User: The target is a type II toxin-antitoxin system toxin of the RelE/ParE family, from Bacteroidota, possibly just one domain of it.

Target sequence: MEVRFRNIYLEKLFQGIEIKKKPLYSEETVIGFKKAIIKIAMADNSVQLRKLKSLHFEALKGNRQGQYSIRVNKKYRLIFTFEQTQIVISEVVMIEELSNHYK

Starting nanobody: QVQLQESGGGLVQAGGSLRLSCAASGRTFSKYAVAWFRQTPGKEREFVAAISRSGRNTLYADSVKGRLTISRGNAKNTVSLQMNVLKPDDTAVYYCAALADSEDGGLAYWGQGTQVTVSS

Predicted starting complex, target first:
């Protein structure tokens, strides 16, 4: 699936662009974040993404209805949405934030 | 179990080209998305490019866009990385990895690497 970033900090983090501010995430979390993005990008569709048991794919509820998450590590999940293009049979996954849902 | 073998590395002058290949033994390679990483001494492995199982989706690091092309031919059970307009900064050991679901969320299968050296 094609991956786009709504969060510019996360986009720079994935690309390895130097960020002048203090790091928001540990090196371990950054490694897990990059692996999760690669797994999303390599899934052909949302069905294939959901079959990856290690990702713990979840549809969110309440104030986050219409958003989805996958696991990065014990503390963090990626939050994203789906957009579908009319030109190519593919899904666009928007990365909204990197969150520690469970504190 | 899948075992991966990289090939095609070597010494090339800046501006030149190389074609790396990744082949699998044991199982058909078409069941796996494949990624290339590279590593210089003293640094962590850096993502280079990836291709989906179907070959329909590709992802490139910004540092290699427009110069490197990942492709796969299911009939050959190989994944290739065409490397053009090589720069000294592209010097590294290149690894391929088969992307598999694992309980810890990691990449399950790695090759042993092939050296690419870009200089005069």
């Amino acid at each position: 699936m094609e991956v786009r970033f709504r969060n510019i900090y996360l986009e720079k983090l994935f690309q390895g662009i130097e960020i002048k501010k203090k790091p928001l995430y540990s090196e371990e979390t950054v490694i897990g974040f990059k692996k999760a993005i690669i797994k999303i990008a390599m899934a052909d569709n949302s069905v294939q993404l959901r079959k990856l048991k290690s990702l713990h794919f979840e549809a969110l509820k309440g104030n986050r209805q219409g958003q989805y998450s996958i696991r990065v590590n014990k503390k963090y999940r990626l939050i994203f949405t789906f957009e579908q293009t009319q030109i190519v049979i593919s899904e666009v996954v928007m990365i909204e934030e990197l969150s520690n849902h469970y504190k | 179990q899948v075992q991966l073998q990289e090939s095609g590395g070597g010494l090339v002058q800046a501006g030149g080209s190389l074609r790396l290949s990744c082949a699998a033994s044991g199982r058909t390679f078409s069941k796996y998305a494949v990624a290339w990483f590279r590593q210089t001494p003293g640094k962590e492995r850096e993502f280079v490019a990836a291709i989906s199982r179907s070959g329909r989706n590709t992802l490139y690091a910004d540092s290699v866009k427009g110069r490197l092309t990942i492709s796969r031919g299911n009939a050959k059970n190989t994944v290739s990385l065409q490397m053009n307009v090589l720069k000294p900064d592209d010097t590294a050991v290149y690894y391929c990895a088969a992307l598999a679901d694992s309980e810890d969320g990691g990449l399950a299968y790695w090759g042993q690497g092939t050296q690419v050296t870009v200089s005069s």

How does this design sit on the toxin?

Reply: All structures and binding changes here are computed predictions, not laboratory measurements. Numbering runs sequentially along each chain, without an antibody scheme.

The nanobody lies against a largely helical surface. Its Ala33, Ala50, Ser52 and Leu99 surround target Met42, while its Phe47 rests on target Ile38. CDR2 hydrogen-bonds to target Asp44, and CDR3 reaches target Lys39 and the stretch from Leu52 to Ser54.

User: What happens with A100P and D101A in the nanobody's CDR3?

Reply: Ala100 has no consistent partner. Asp101 leans on target Leu52 and hydrogen-bonds to the target's Ser54 side chain and the backbone of Lys53 and Ser54. The mutant is predicted to bind more weakly and cannot be placed reliably. Losing those bonds may matter, but the two mutations are not separated here.

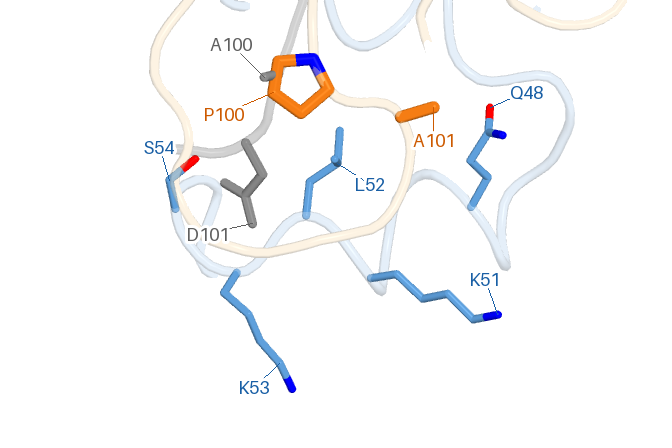
A100P and D101A near target Leu52, Lys53 and Ser54, with old side chains gray, new ones orange and target residues blue. These views use one predicted model apiece and draw its polar contacts as dashes; the description keeps to bonds found in a majority of the models.

User: And D101V alone?

Reply: This replaces the same hydrogen-bonding aspartate. Predicted binding is weaker, with no dependable placement. Valine has no polar side-chain atoms, so the starting design may rely on those bonds to hold CDR3.

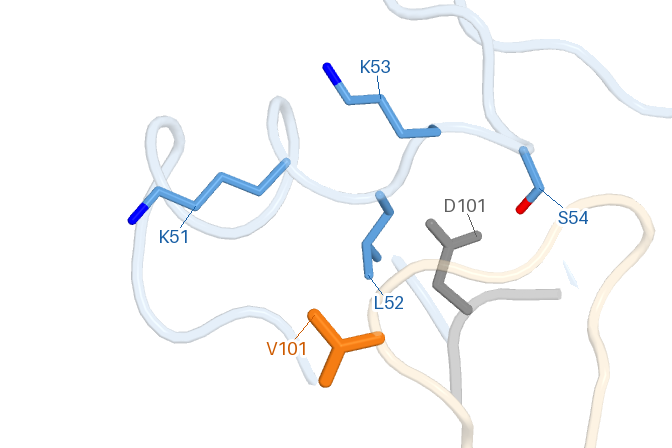
D101V beside target Lys51 through Ser54.

User: What about S54H in CDR2?

Reply: The nanobody's Ser54 hydrogen-bonds to target Asp44. The mutant is predicted to bind about as tightly as the start. Histidine only grazes Asp44, and binder Gly105 loses its bond to target Lys39. Binder Arg56 forms a salt bridge with Asp44 and binder Leu99 meets target Ile38, which may compensate.

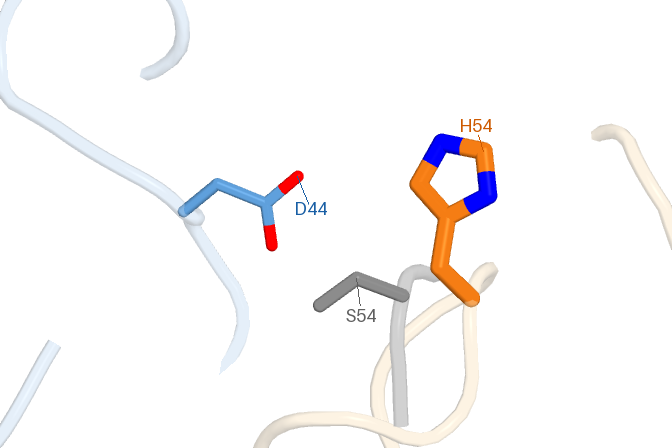
S54H beside target Asp44.

User: How does L99W fare?

Reply: Leu99 in CDR3 lies against target Met42. Predicted binding hardly changes. Tryptophan settles on target Ile38 instead, binder Ala33 leaves Met42, and several hydrogen bonds rearrange. It looks like an even trade of hydrophobic contacts.

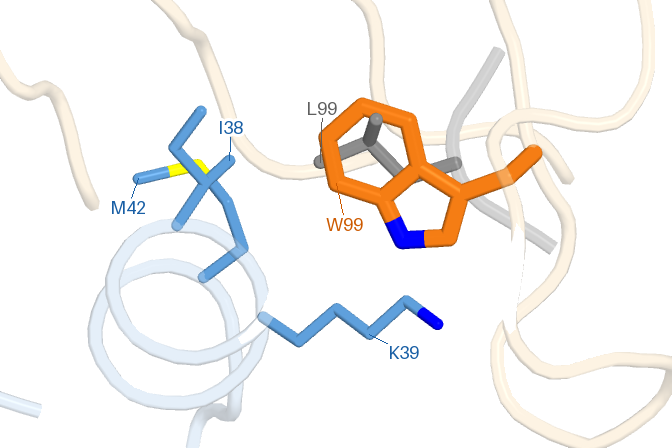
L99W with target Ile38, Lys39 and Met42.

User: Then G106Q?

Reply: Gly106 in CDR3 brushes target Lys35 and Lys39. The prediction is for much the same binding. Glutamine lies against Lys39, but this neutral contact apparently adds little.

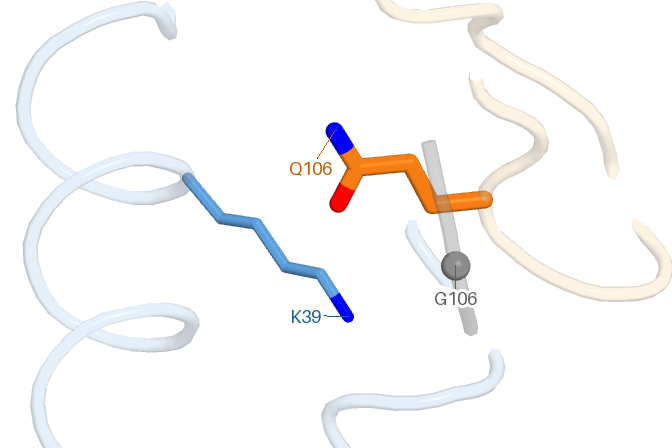
G106Q beside target Lys39.

User: What do A50M and D101T do together?

Reply: Ala50 in CDR2 touches target Met42, and Asp101 holds the target's Leu52 to Ser54 stretch. This mutant is predicted to bind far more weakly, and its position is uncertain. Methionine may crowd Met42 while threonine fails to reproduce aspartate's bonds, though neither is isolated.

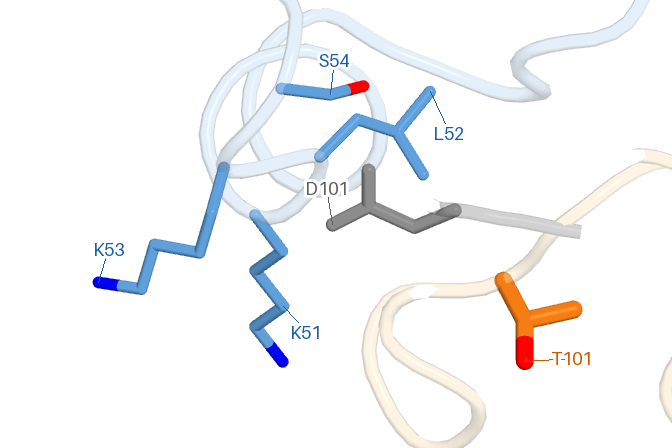
D101T beside target Lys51 through Ser54.

User: How about S102Y?

Reply: Ser102 in CDR3 bonds through its backbone to target Ser54. Binding is predicted to stay about level. Tyrosine finds no lasting partner, suggesting that the bond is dispensable and the ring contributes little.

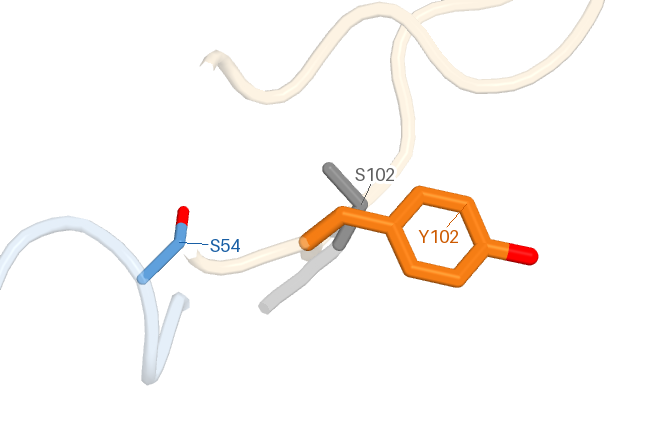
S102Y near target Ser54.

User: And A50K with R56Q, both in CDR2?

Reply: Ala50 sits against target Met42, and Arg56 is just within reach of target Asp44. Far weaker binding is predicted, without a trustworthy arrangement. Lysine may put too much bulk and charge on a hydrophobic contact, but losing arginine near an aspartate could also contribute.

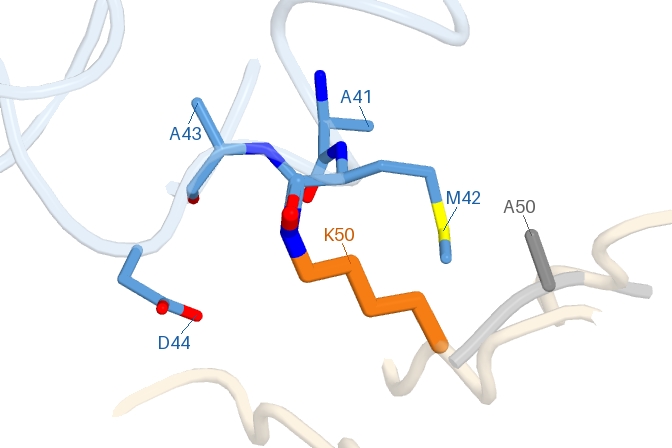
A50K near target Ala41 through Asp44.

User: What about L59K with G106R?

Reply: Leu59 in CDR2 covers target Phe14 and Ala41, while Gly106 skims target Lys35 and Lys39. The pair is predicted to bind more weakly, and no reliable placement emerges. Either could be responsible, since one puts a charge on a hydrophobic patch and the other brings positive charge toward lysines.

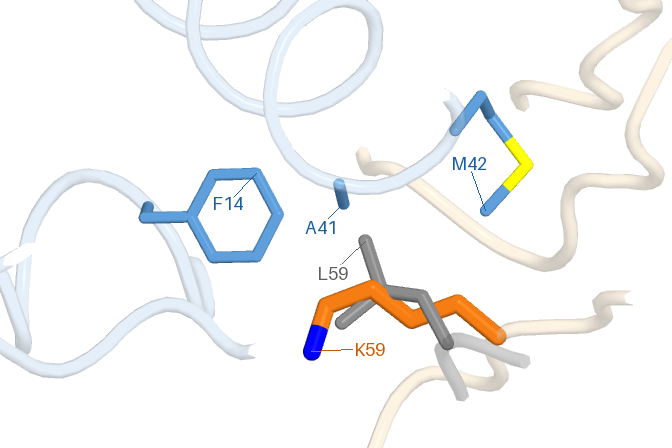
L59K with target Phe14, Ala41 and Met42.

User: What does D101H give?

Reply: The best design so far is still the start, where Asp101 bonds to target Lys53 and Ser54. The mutant is expected to bind more weakly, with its position unresolved. Histidine is polar, but probably lacks the shape and charge that this loop arrangement needs.

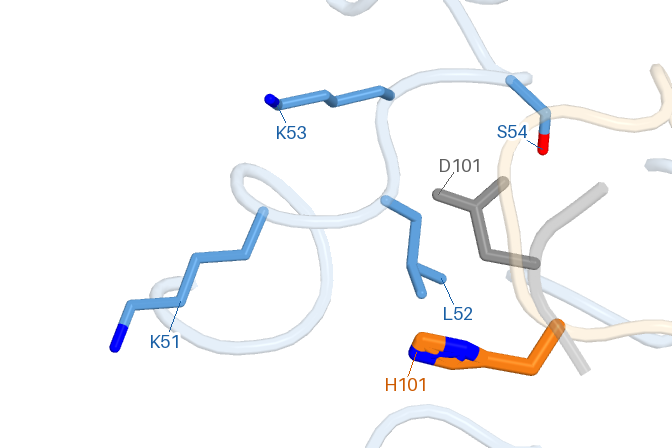
D101H beside target Lys51 through Ser54.

User: And A100P by itself?

Reply: Ala100 makes no regular contact with the target. This mutant is predicted to bind more tightly and becomes the best design so far. Proline only brushes target Lys39, so it may act by restraining CDR3. Binder Arg56 gains a salt bridge with target Asp44, and binder Asn57 meets target Met42 and bonds to its backbone. Binder Ser54 releases Asp44, and Asp101 loses its bonds to the target backbone. The result also points to D101A as the liability in the earlier pairing.

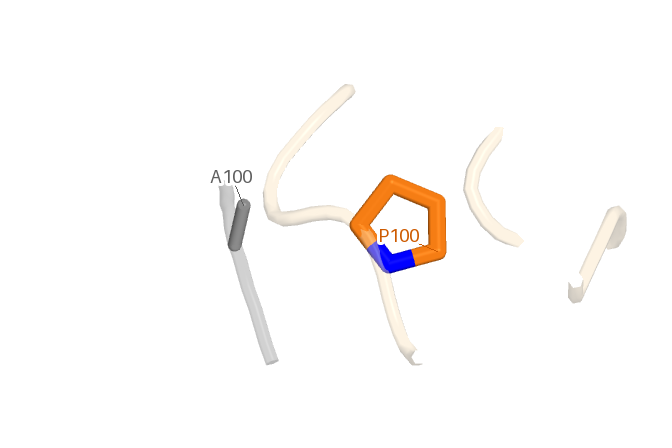
A100P, with no target residue close enough to be drawn.

User: From there, what about L99D and P100V?

Reply: Leu99 now rests on target Ile38, with Pro100 at the edge of target Lys39. Predicted binding weakens. The nanobody shifts, and Asp99 touches target Met42 and forms a salt bridge with Lys39, which Val100 only grazes. Binder Ser52 and Ser54 bond to target Asp44, while Arg56 and Asn57 lose their recent gains. The new bridge apparently cannot make up for losing both leucine and proline.

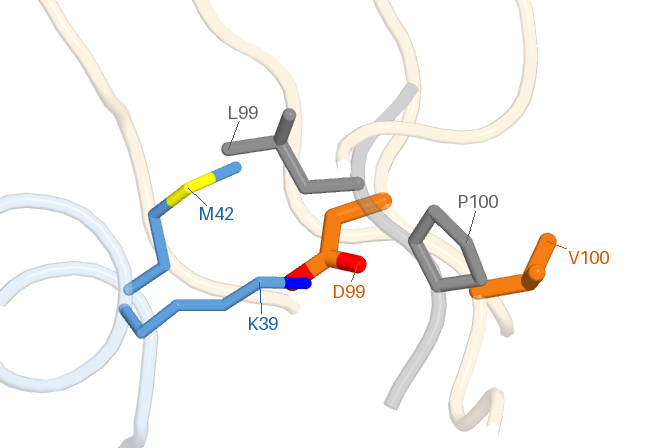
L99D and P100V with target Lys39 and Met42.

User: How do L59K and S102R fare?

Reply: Leu59 contacts target Phe14, Ile38 and Ala41, and Ser102 lightly meets target Lys39 and Ser54. The mutant is predicted to bind more weakly than the best design so far. Lys59 keeps Phe14 and Ala41 but loses Ile38, Arg102 stays peripheral, and binder Pro100 gains a backbone bond to Lys39. Poorer hydrophobic coverage or repulsion from Lys39 could explain it.

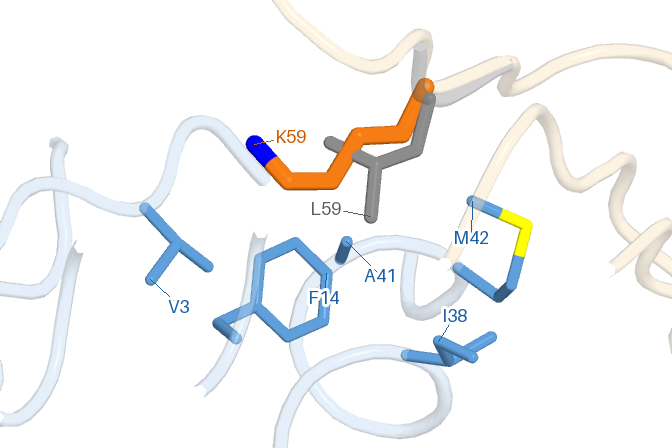
L59K with target Phe14, Ile38, Ala41 and Met42.

User: And L59Y alone?

Reply: It replaces that same leucine on the target's Phe14 patch. Predicted binding is much weaker, and the nanobody has no convincing placement. The site may be too snug for a rigid ring with a hydroxyl group.

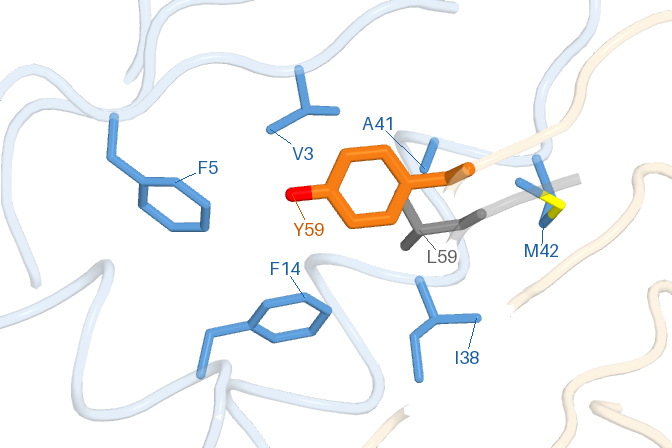
L59Y with target Phe14, Ile38 and neighboring residues.

User: What happens with A108D?

Reply: Ala108, at the end of CDR3, makes only glancing contact with target Lys35. The mutant is predicted to bind far more tightly, making it the best design so far. Aspartate nestles against Lys35 and forms salt bridges with it and target Lys39, the likely source of the gain. Binder Phe37 and Leu99 also reach target Lys34 and Lys35, respectively. Binder Leu59 leaves target Ala41, and binder Asp62 no longer sits near the like charge of target Glu11.

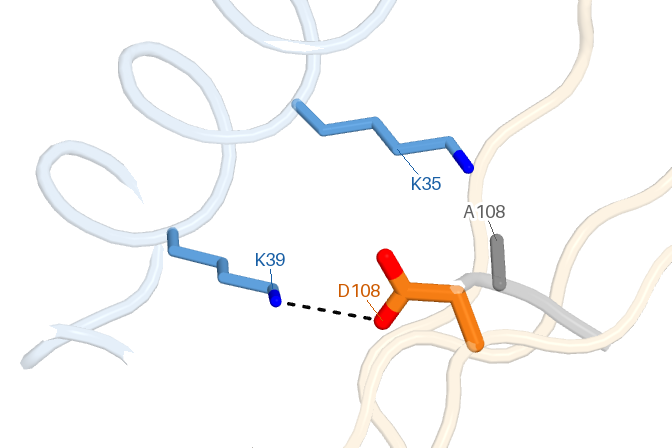
A108D with target Lys35 and Lys39.

User: What about N57R with D101A on that design?

Reply: Asn57 in CDR2 touches target Met42 and hydrogen-bonds to its backbone and to target Asp44. Asp101 now merely leans on target Leu52. Tighter binding is predicted, so both mutations enter the best design so far. Arg57 stays on Met42, bonds to the Asp44 backbone and forms a salt bridge with its side chain. Ala101 only skims Leu52, while binder Ala35 and Leu99 gain contact with target Ile38 and Lys39, respectively. The bridge plausibly helps, and Asp101 may be expendable now that its hydrogen bonds are gone, but neither mutation is isolated in this design.

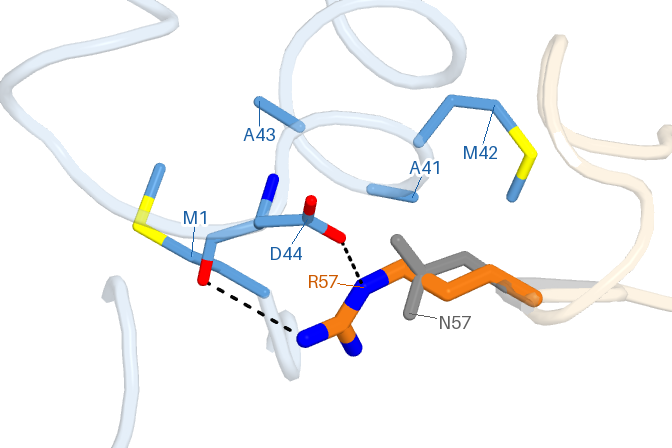
N57R with target Met42, Asp44 and neighboring residues.

User: And L59F with G105R?

Reply: Leu59 rests on target Phe14, and Gly105 in CDR3 has no stable partner. This pair is predicted to bind more weakly. Phe59 contacts target Phe14 and Ala41, Arg105 finds nothing to hold, and binder Ala35 loses target Ile38. The ring may nudge the surfaces apart, or arginine may disturb the loop; the contacts do not settle which.

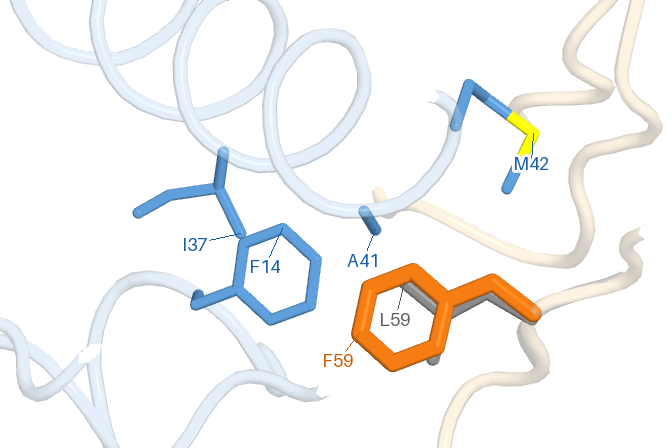
L59F with target Phe14, Ile37, Ala41 and Met42.

User: What do A50E and D108T do?

Reply: Ala50 touches target Met42, and Asp108 bridges target Lys35 and Lys39. The mutant is predicted to bind far more weakly. The nanobody adopts a different orientation, with Glu50 brushing target Phe14, Lys34 and Ile38, and Thr108 grazing target Ala41. Removing the salt bridges and forcing a charge against Met42 could both contribute.

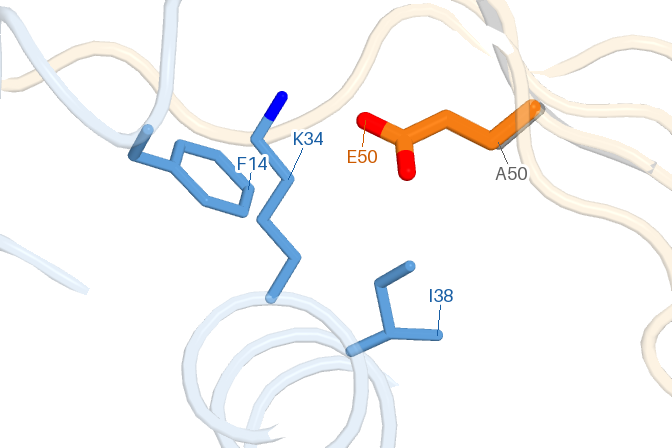
A50E with target Phe14, Lys34 and Ile38.

User: Which design comes out best overall?

Reply: The one carrying N57R, A100P, D101A and A108D. It is predicted to bind far more tightly than the start, with a confidently modelled interface.

Final nanobody: QVQLQESGGGLVQAGGSLRLSCAASGRTFSKYAVAWFRQTPGKEREFVAAISRSGRRTLYADSVKGRLTISRGNAKNTVSLQMNVLKPDDTAVYYCAALPASEDGGLDYWGQGTQVTVSS

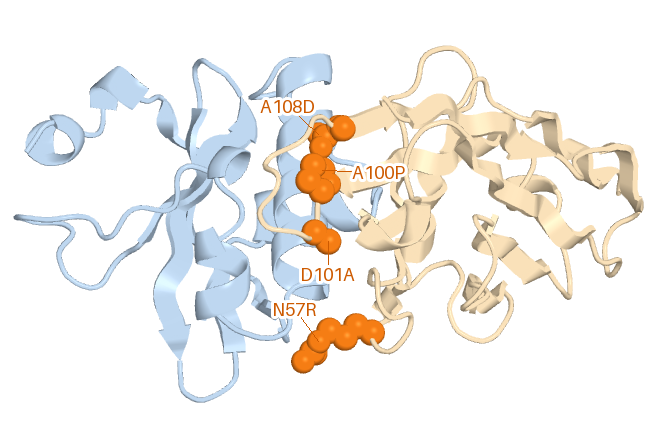
The final complex, with the target pale blue, the nanobody pale orange and the side chains that differ from the start as orange spheres.

User: So what does this target want from a binder?

Reply: The predictions favor a close hydrophobic fit with complementary charges on either side. Target Met42 takes the small binder residues Ala33, Ala50 and Ser52. Target Ile38 takes Ala35, Phe37, Phe47 and Leu99, and target Phe14 takes Phe47 and Leu59. The framework extends this surface, with binder Trp110 on target Ile31 and binder Asp62 on target Gln15.

The clearest gain in predicted binding comes from aspartate at binder position 108, facing target Lys35 and Lys39. Arginine at binder position 57 suits target Asp44, though its evidence comes from a paired mutation. Proline is favored at position 100, probably for loop shape.

In the binder, the predictions argue against long or charged side chains at position 50 and against lysine or aromatic rings at 59, although only tyrosine at 59 is tested alone. Extra bulk at 54, 99, 102 or 106 brings no clear gain by itself. Asp101 appears worth keeping in the starting design, and gives way to alanine only once its hydrogen bonds have gone and other contacts support the interface.